Researcher: A lone tryptophan sits among the site residues of this target, a putative short-chain dehydrogenase/reductase from Actinomycetes, and our binder is a nanobody.

Target sequence: MTLDGKSVVITGAATGIGRGITECVVKAGARVTLVGRREEPLRDLADRYGPAVAYVAQDVSAPGAAERIVATAADRFGGVDAVVNNAGLARFGRLDESDPALFDAMFAVNVRAPAELVRRALPHLRARRGSVVNISSVGAVLSMPGRSFYGATKAALNSLTRSLARELAPDVRVNAIMPGPVDTPMWNETGLDEAATERLRVDLRSSTPMGRFGEDTEIGRWVCMLLDPESSGWVTGALIPVDGGRTA

Starting nanobody: QVQLVESGGGLVQAGDSLRLSCAASGRINDDFLMAWFRQAPGKEREFVAAILLSSGFTYYADSVRGRFTISKDNAKNTVNLRMNSLKSEDTAIYYCAAYRFDYDFFGEADELIYYWGQGTQVTVSS

Folding the sequences together gives this model.
């Protein structure tokens, strides 16, 4: 197993892309600390995967969050070998419609929290020659009206990824994935009928050259590769689109 | 927060037209899917029509396709449902709903955020 015995922290672990990341990382043999705001989804995942999985119900942007997360991983699994910063907050609106408080909230979750978690984990990561994967977005590079604040946060996360990659080399690798549109079970929660759901999905994927949504495990497998020094030991500072050609 | 208020319901005859409006108290922007649902007595709530605000694309249940039209009025911050050729089967409480929704970033959300109106009664007499 490519991550056998490694201690991996995953934020935003119970939903969306985080489910696929968690599945792939656990199947690779890692011991995982799941982080998310809602306890019930985290507990359900931990119950499914068994004793190799712990969880922390925590808002990553709250004071002391990084300390609690790292302490839990250290207490349960002996330290931290890797951090996957996947937790994100997305709120959209045109500039003249946007609340400055939402700007601050998105930066706190999407940029400051990843930086603080890495900072707190850094003694562990250095000692173990660990790695960081930041889940960015195609929104960091696409010009999209109504998404300027969100895109700014992901562009900032890309910049942070590159700066930390140089700063923390050779001991710690730092990379980002930029996902495009990923399919999730949330389609079943809109209440639209099957035919309307399918037509909506067709319309939404029309801007993606590969003509389909990605799967959460397609992101998860890339995370596993970037965490594995045998696969990617020469890779640091990368910003990797996994987007079906959306940004090509 | 977004609050939704439906209006325009009433009693009409089969074959008539009616226009429902959904007024939003908060700003409705490009990351919303706006929809109408309806619930007849003794039945489950069912989808009627939706509009994706980012593209303007519209979606309809088969039972209303060709008869109903959903549209947005940006100036009034409303979403409207024009209902033509009404049938007695269209009798229901009609609900406006808003779902915060952007599939380019869909995989990052840990939940679907949604808002519902209180409903407006439409009754179609034969």
């Amino acid at each position: 197993m490519t991550l056998d015995g490694k201690s991996v922290v995953i934020t935003g672990a119970a939903t969306g892309i985080g489910r696929g990341i968690t599945e792939c990382v656990v199947k690779a043999g890692a011991r995982v600390t799941l982080v998310g705001r809602r306890e019930e989804p985290l507990r359900d995942l931990a119950d499914r995967y068994g004793p190799a999985v712990a969880y922390v119900a925590q808002d990553v942007s709250a004071p002391g969050a990084a300390e609690r997360i790292v302490a839990t991983a250290a207490d349960r699994f002996g330290g931290v070998d890797a951090v996957v910063n996947n937790a994100g907050l997305a709120r959209f609106g045109r500039l003249d419609e946007s609340d400055p408080a939402l700007f601050d909230a998105m930066f706190a979750v999407n940029v400051r929290a990843p930086a603080e978690l890495v900072r707190r984990a850094l003694p562990h990561l250095r000692a173990r020659r660990g790695s960081v994967v930041n889940i960015s977005s195609v929104g960091a590079v696409l010009s999209m009206p109504g998404r300027s604040f969100y895109g700014a946060t992901k562009a900032a996360l890309n910049s942070l990824t590159r700066s930390l990659a140089r700063e923390l080399a050779p001991d710690v690798r730092v990379n980002a994935i930029m996902p495009g549109p990923v399919d999730t079970p949330m389609w079943n929660e809109t209440g639209l009928d099957e035919a309307a759901t399918e037509r909506l999905r067709v319309d939404l994927r029309s801007s993606t050259p590969m003509g389909r949504f990605g799967e959460d495990t397609e992101i998860g497998r890339w995370v596993c590769m970037l965490l594995d020094p045998e696969s990617s030991g020469w890779v640091t500072g990368a910003l990797i689109p996994v987007d079906g050609g959306r940004t090509a | 927060q977004v609050q939704l208020v439906e209006s325009g319901g009433g009693l009409v005859q089969a074959g008539d037209s009616l226009r429902l409006s959904c007024a939003a108290s908060g700003r409705i922007n490009d990351d919303f899917l706006m929809a109408w649902f309806r619930q007849a007595p003794g039945k489950e709530r069912e989808f009627v029509a939706a509009i994706l605000l980012s593209s303007g694309f519209t979606y309809y249940a088969d039972s209303v396709r060709g008869r109903f039209t959903i549209s947005k009025d940006n100036a009034k911050n409303t979403v409207n449902l024009r209902m033509n050729s009404l049938k007695s089967e269209d009798t229901a409480i009609y609900y406006c709903a808003a779902y915060r929704f952007d599939y380019d970033f869909f995989g990052e959300a840990d939940e679907l955020i949604y808002y519902w109106g209180q409903g407006t009664q439409v009754t179609v007499s034969s």

Modeller: All the structures and outcomes we discuss are computed, and none is measured. Numbering runs sequentially along each chain, without an antibody scheme. Changes are always in the nanobody, and each candidate is built on and compared with the running best.

Researcher: What does E108Q do in CDR3?

Modeller: It is predicted to stabilize the complex and becomes the running best. The glutamate had a salt bridge with target K154 and a hydrogen bond to target Y150. Glutamine loses the bridge, keeps that bond, and adds others to the target's S137 and the backbone of P179 and G180. An amide can donate as well as accept hydrogen bonds, which may suit this recess better than a charge.

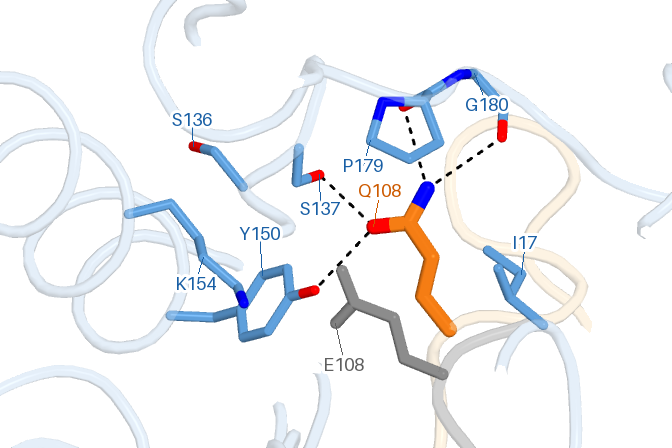
E108Q near target S137, Y150, K154, P179 and G180, with the old side chain gray, the new one orange and target residues blue. Each close-up shows one of several predicted models, with close polar atoms joined by dashes; the discussion ignores those that don't recur across predictions.

Researcher: And F101H with D102S, in the same loop?

Modeller: The calculation strongly disfavors them, so both are dropped. F101 lay against target W187, L200 and L204, while D102 paired with target R147. Neither replacement can be placed reliably. Losing a hydrophobic anchor and a salt bridge together is a plausible cause, but their shares are unknown.

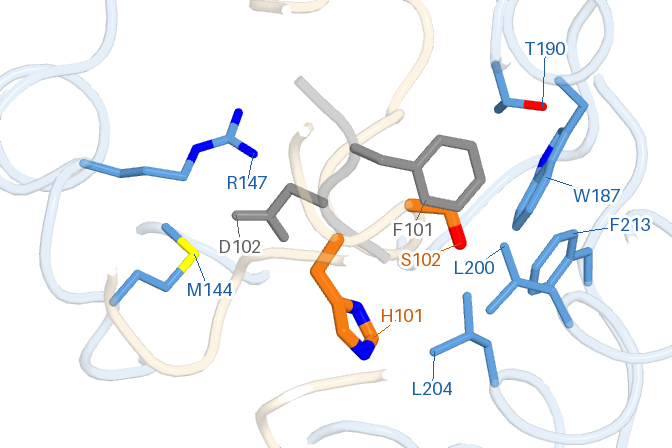
F101H and D102S, with target R147, W187, L200 and L204.

Researcher: How does Y103I fare, also in CDR3?

Modeller: It is expected to help and is carried forward. Tyrosine touched the target's P181, L204, R205, S207 and F213 and hydrogen-bonded to T208. Isoleucine keeps P181, L204 and F213 and picks up W187. Its partners are all nonpolar, suggesting that a compact fit matters more here than the hydroxyl.

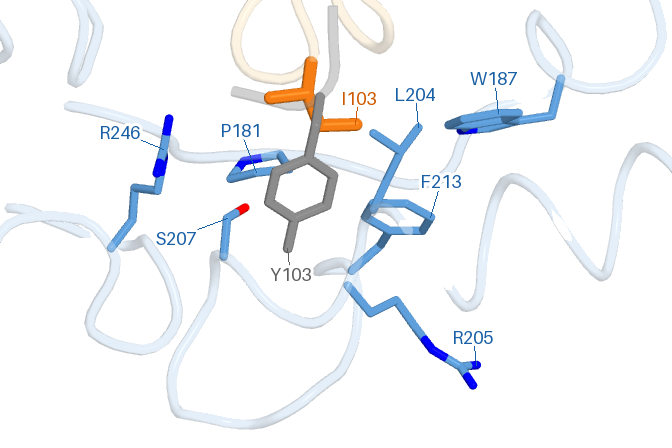
Y103I among target P181, W187, L204 and F213.

Researcher: What about R27E in CDR1?

Modeller: That is predicted to destabilize the complex, and arginine stays. R27 sat near the like charge of target R94, whereas glutamate only grazes target E97. It may swap one repulsion for another, though such sparse contacts don't settle the cause.

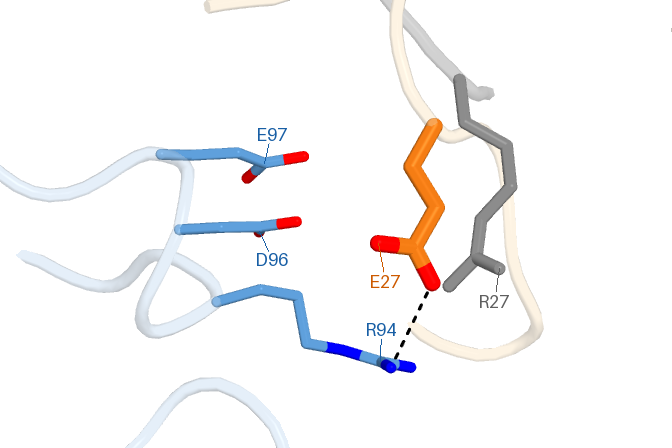
R27E beside target R94 and E97.

Researcher: Back in CDR3, what comes of R100Y with F105V?

Modeller: The pair is favored by the calculation and joins the running best. Tyrosine rests on target F92 and G93 as arginine did, without its hydrogen bond to the F92 backbone or its salt bridge with target E97. Valine retains phenylalanine's contacts with target F92 and Y150 but loses A90. Less bulk at 105 might let the loop settle, but neither change is isolated.

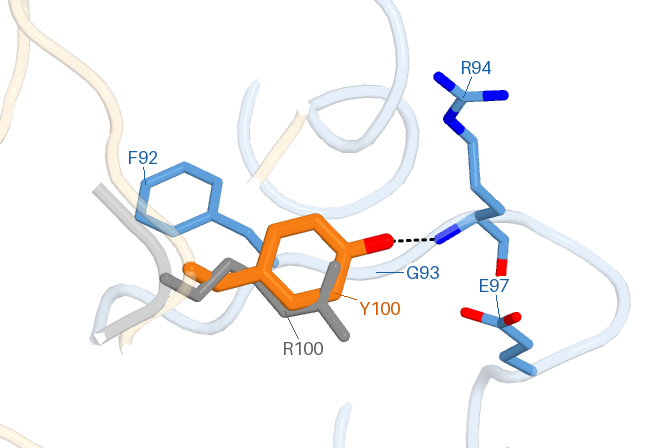
R100Y with target F92, G93 and E97.

Researcher: What happens with D104Q and Q108L in that loop?

Modeller: They are expected to hurt badly, and neither is kept. D104 formed salt bridges with target R147 and R246; glutamine merely leans on target M144 and R147. Q108 nestled against target I17 and P179, while leucine hardly reaches I17 and Y150. Leaving the arginines without their acid looks costly, although the leucine may contribute.

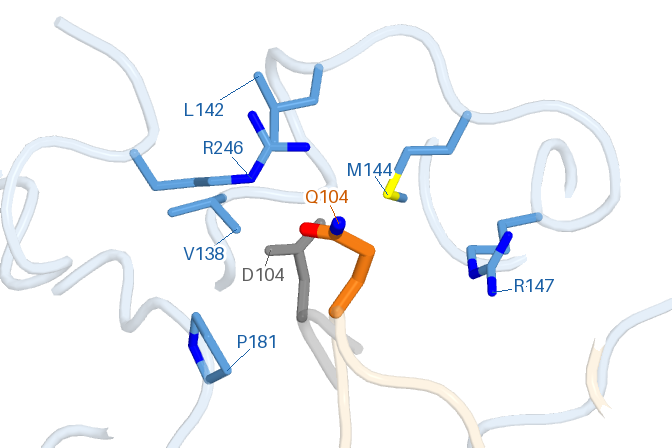
D104Q near target M144, R147 and R246.

Researcher: And A109L with D110E, further along CDR3?

Modeller: Together they are predicted to stabilize the complex, giving a new running best. Alanine only brushed target G16 and M186, whereas leucine packs against the methionine. Glutamate preserves aspartate's salt bridge with target R37 and also meets target T15. Extra reach could be useful at either position.

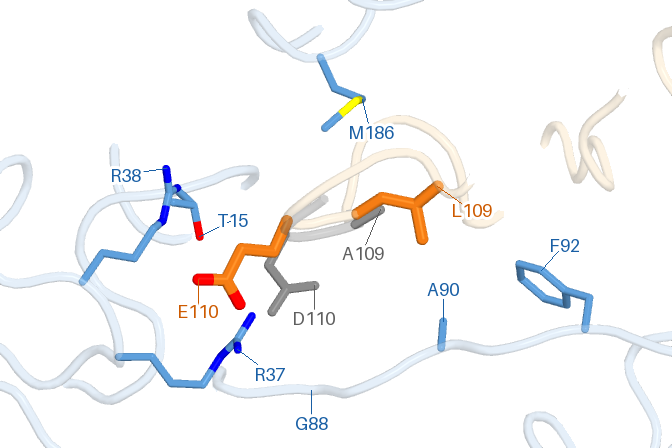
A109L and D110E, with target T15, R37 and M186.

Researcher: What if that design takes Y100R and V105I?

Modeller: The prediction is essentially unchanged, so Y100 and V105 stay. Arginine regains its bonds to target E97 and the F92 backbone, and isoleucine touches target F92 and Y150 just as valine did. Both positions may have some latitude, unless opposing effects cancel.

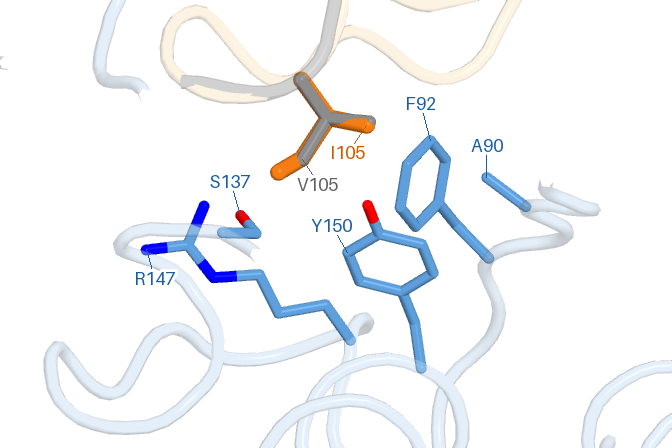
V105I with target F92 and Y150.

Researcher: How about Y114N, near the end of CDR3?

Modeller: It is disfavored by the calculation and set aside. Tyrosine hydrogen-bonded to the target backbone at E189, T190 and G191, while asparagine makes no lasting contact. It is polar too, but probably too short to reach that loop.

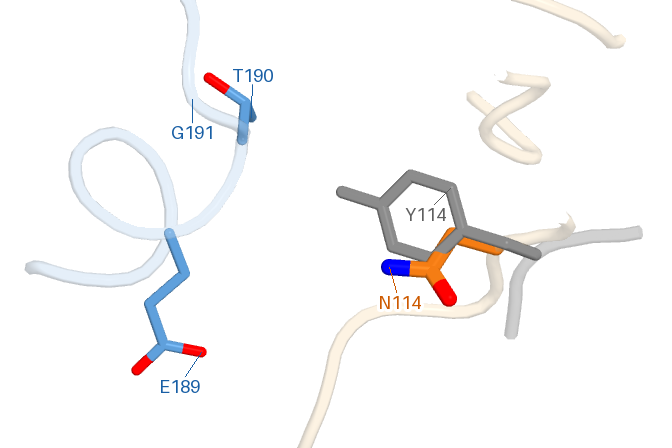
Y114N by target E189, T190 and G191.

Researcher: Does the nearby L112I matter?

Modeller: The calculation is indifferent, and leucine remains. Leucine sat against target T190; isoleucine meets target M186 and E189 instead. The two isomers seem to trade comparable packing.

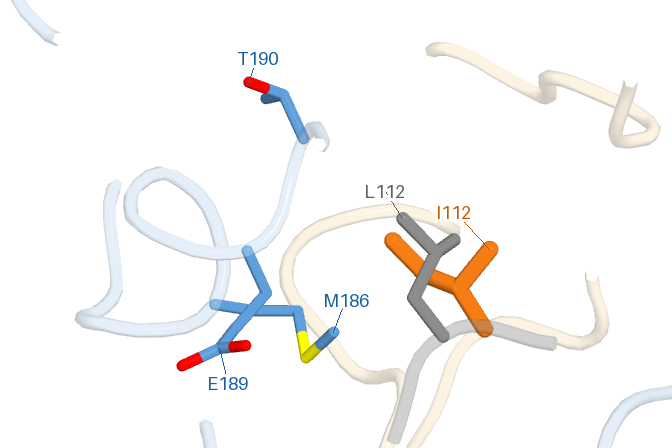
L112I with target M186, E189 and T190.

Researcher: What about L112R together with Y114R?

Modeller: These are predicted to destabilize the complex severely and are discarded. R112 exchanges leucine's contact with target T190 for packing on M186 and a salt bridge with E189. R114 scarcely touches target E189 and loses tyrosine's backbone hydrogen bonds. That loss echoes Y114N, and the new bridge apparently cannot compensate, though R112 may carry its own cost.

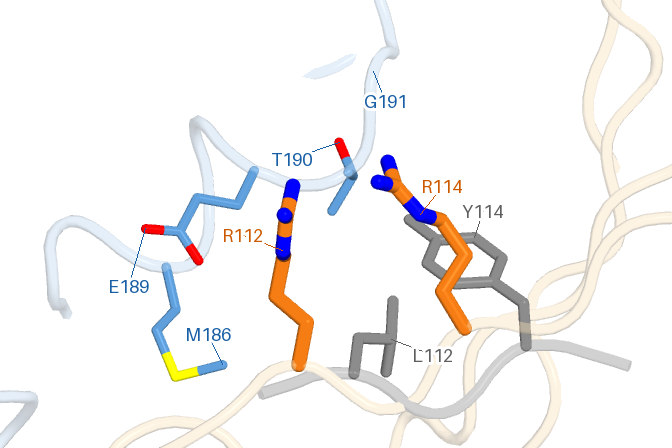
L112R and Y114R along target M186, E189, T190 and G191.

Researcher: And D31S in CDR1 with D104R in CDR3?

Modeller: The calculation disfavors them heavily, so both aspartates stay. Serine gives up the salt bridge with target R94 and rests on target F92. R104 touches target M144 and puts a positive charge beside R147 and R246, formerly D104's partners. Repulsion is a likely contributor, consistent with the D104Q candidate, but position 104 again changes in company.

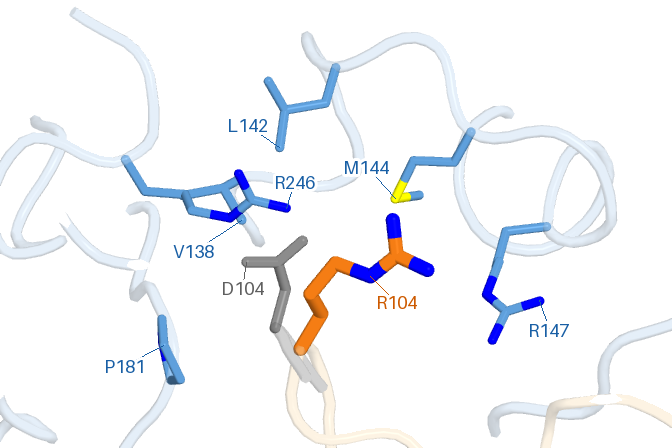
D104R near target M144, R147 and R246.

Researcher: What follows from D30V in CDR1 with I113D in CDR3?

Modeller: They are expected to make no real difference and are not adopted. Position 30 only skims target R94 with either side chain. Aspartate at 113 keeps isoleucine's contact with target R91 and adds a salt bridge, which may gain little once the cost of shedding water is paid.

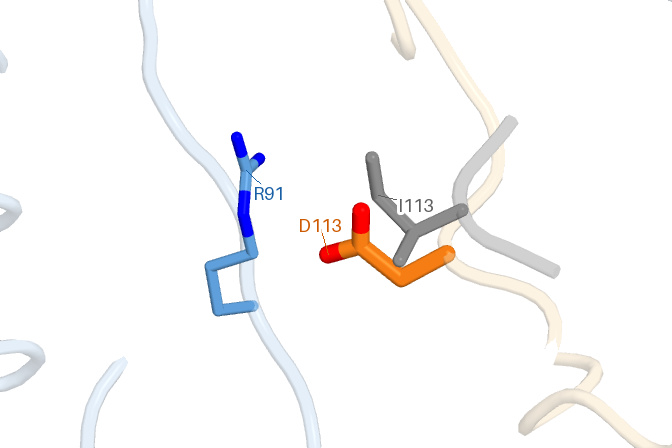
I113D beside target R91.

Researcher: What does F106T do in CDR3?

Modeller: It is expected to hurt, and phenylalanine is retained. The ring spanned target M186, W187 and T190, but threonine touches only W187. The nanobody's I103 and L109 also lose their contacts with target W187 and M186 respectively, so the ring may support a shared hydrophobic cluster.

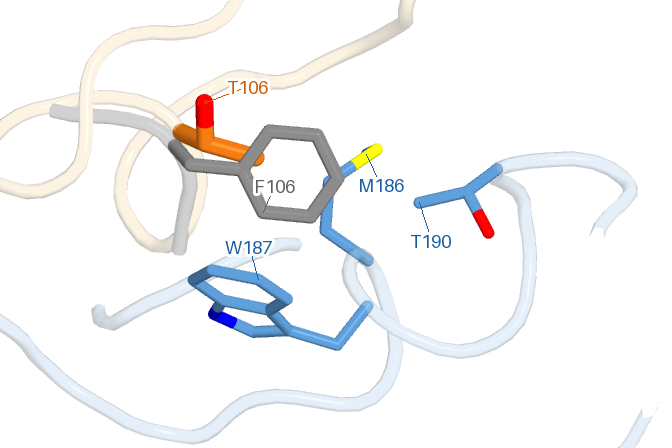
F106T against target M186, W187 and T190.

Researcher: Which design comes out best overall?

Modeller: The one carrying R100Y, Y103I, F105V, E108Q, A109L and D110E. The calculation strongly favors it over the start, and its modelled interface is confident.

Final nanobody: QVQLVESGGGLVQAGDSLRLSCAASGRINDDFLMAWFRQAPGKEREFVAAILLSSGFTYYADSVRGRFTISKDNAKNTVNLRMNSLKSEDTAIYYCAAYYFDIDVFGQLEELIYYWGQGTQVTVSS

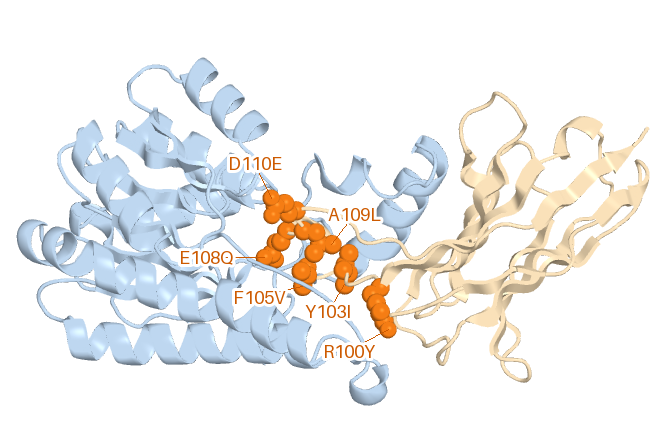
The whole final complex, with the target pale blue, the nanobody pale orange and side chains differing from the start as orange spheres.

Researcher: So what does this target want from a binder?

Modeller: The predictions favor hydrophobic CDR3 side chains around target M186, W187 and L204: a compact isoleucine at 103 and a large ring at 106, with F101 and L109 alongside. They favor glutamine over glutamate at 108, although its early hydrogen bonds do not persist, and a tyrosine at 114 that reaches the target backbone.

Evidence from paired changes also supports acids at 102 and 104 facing target R147 and R246, and a branched aliphatic residue at 105. D31 and E110 meet target R94 and R37. Outside CDR3, the nanobody's F47 and Y59 cover the target stretch from L192 to D203, but remain untested.

The predictions argue against shrinking 106 or 114, placing an acid at 27, or removing the acids that face R147. An added salt bridge is no guarantee of a predicted gain.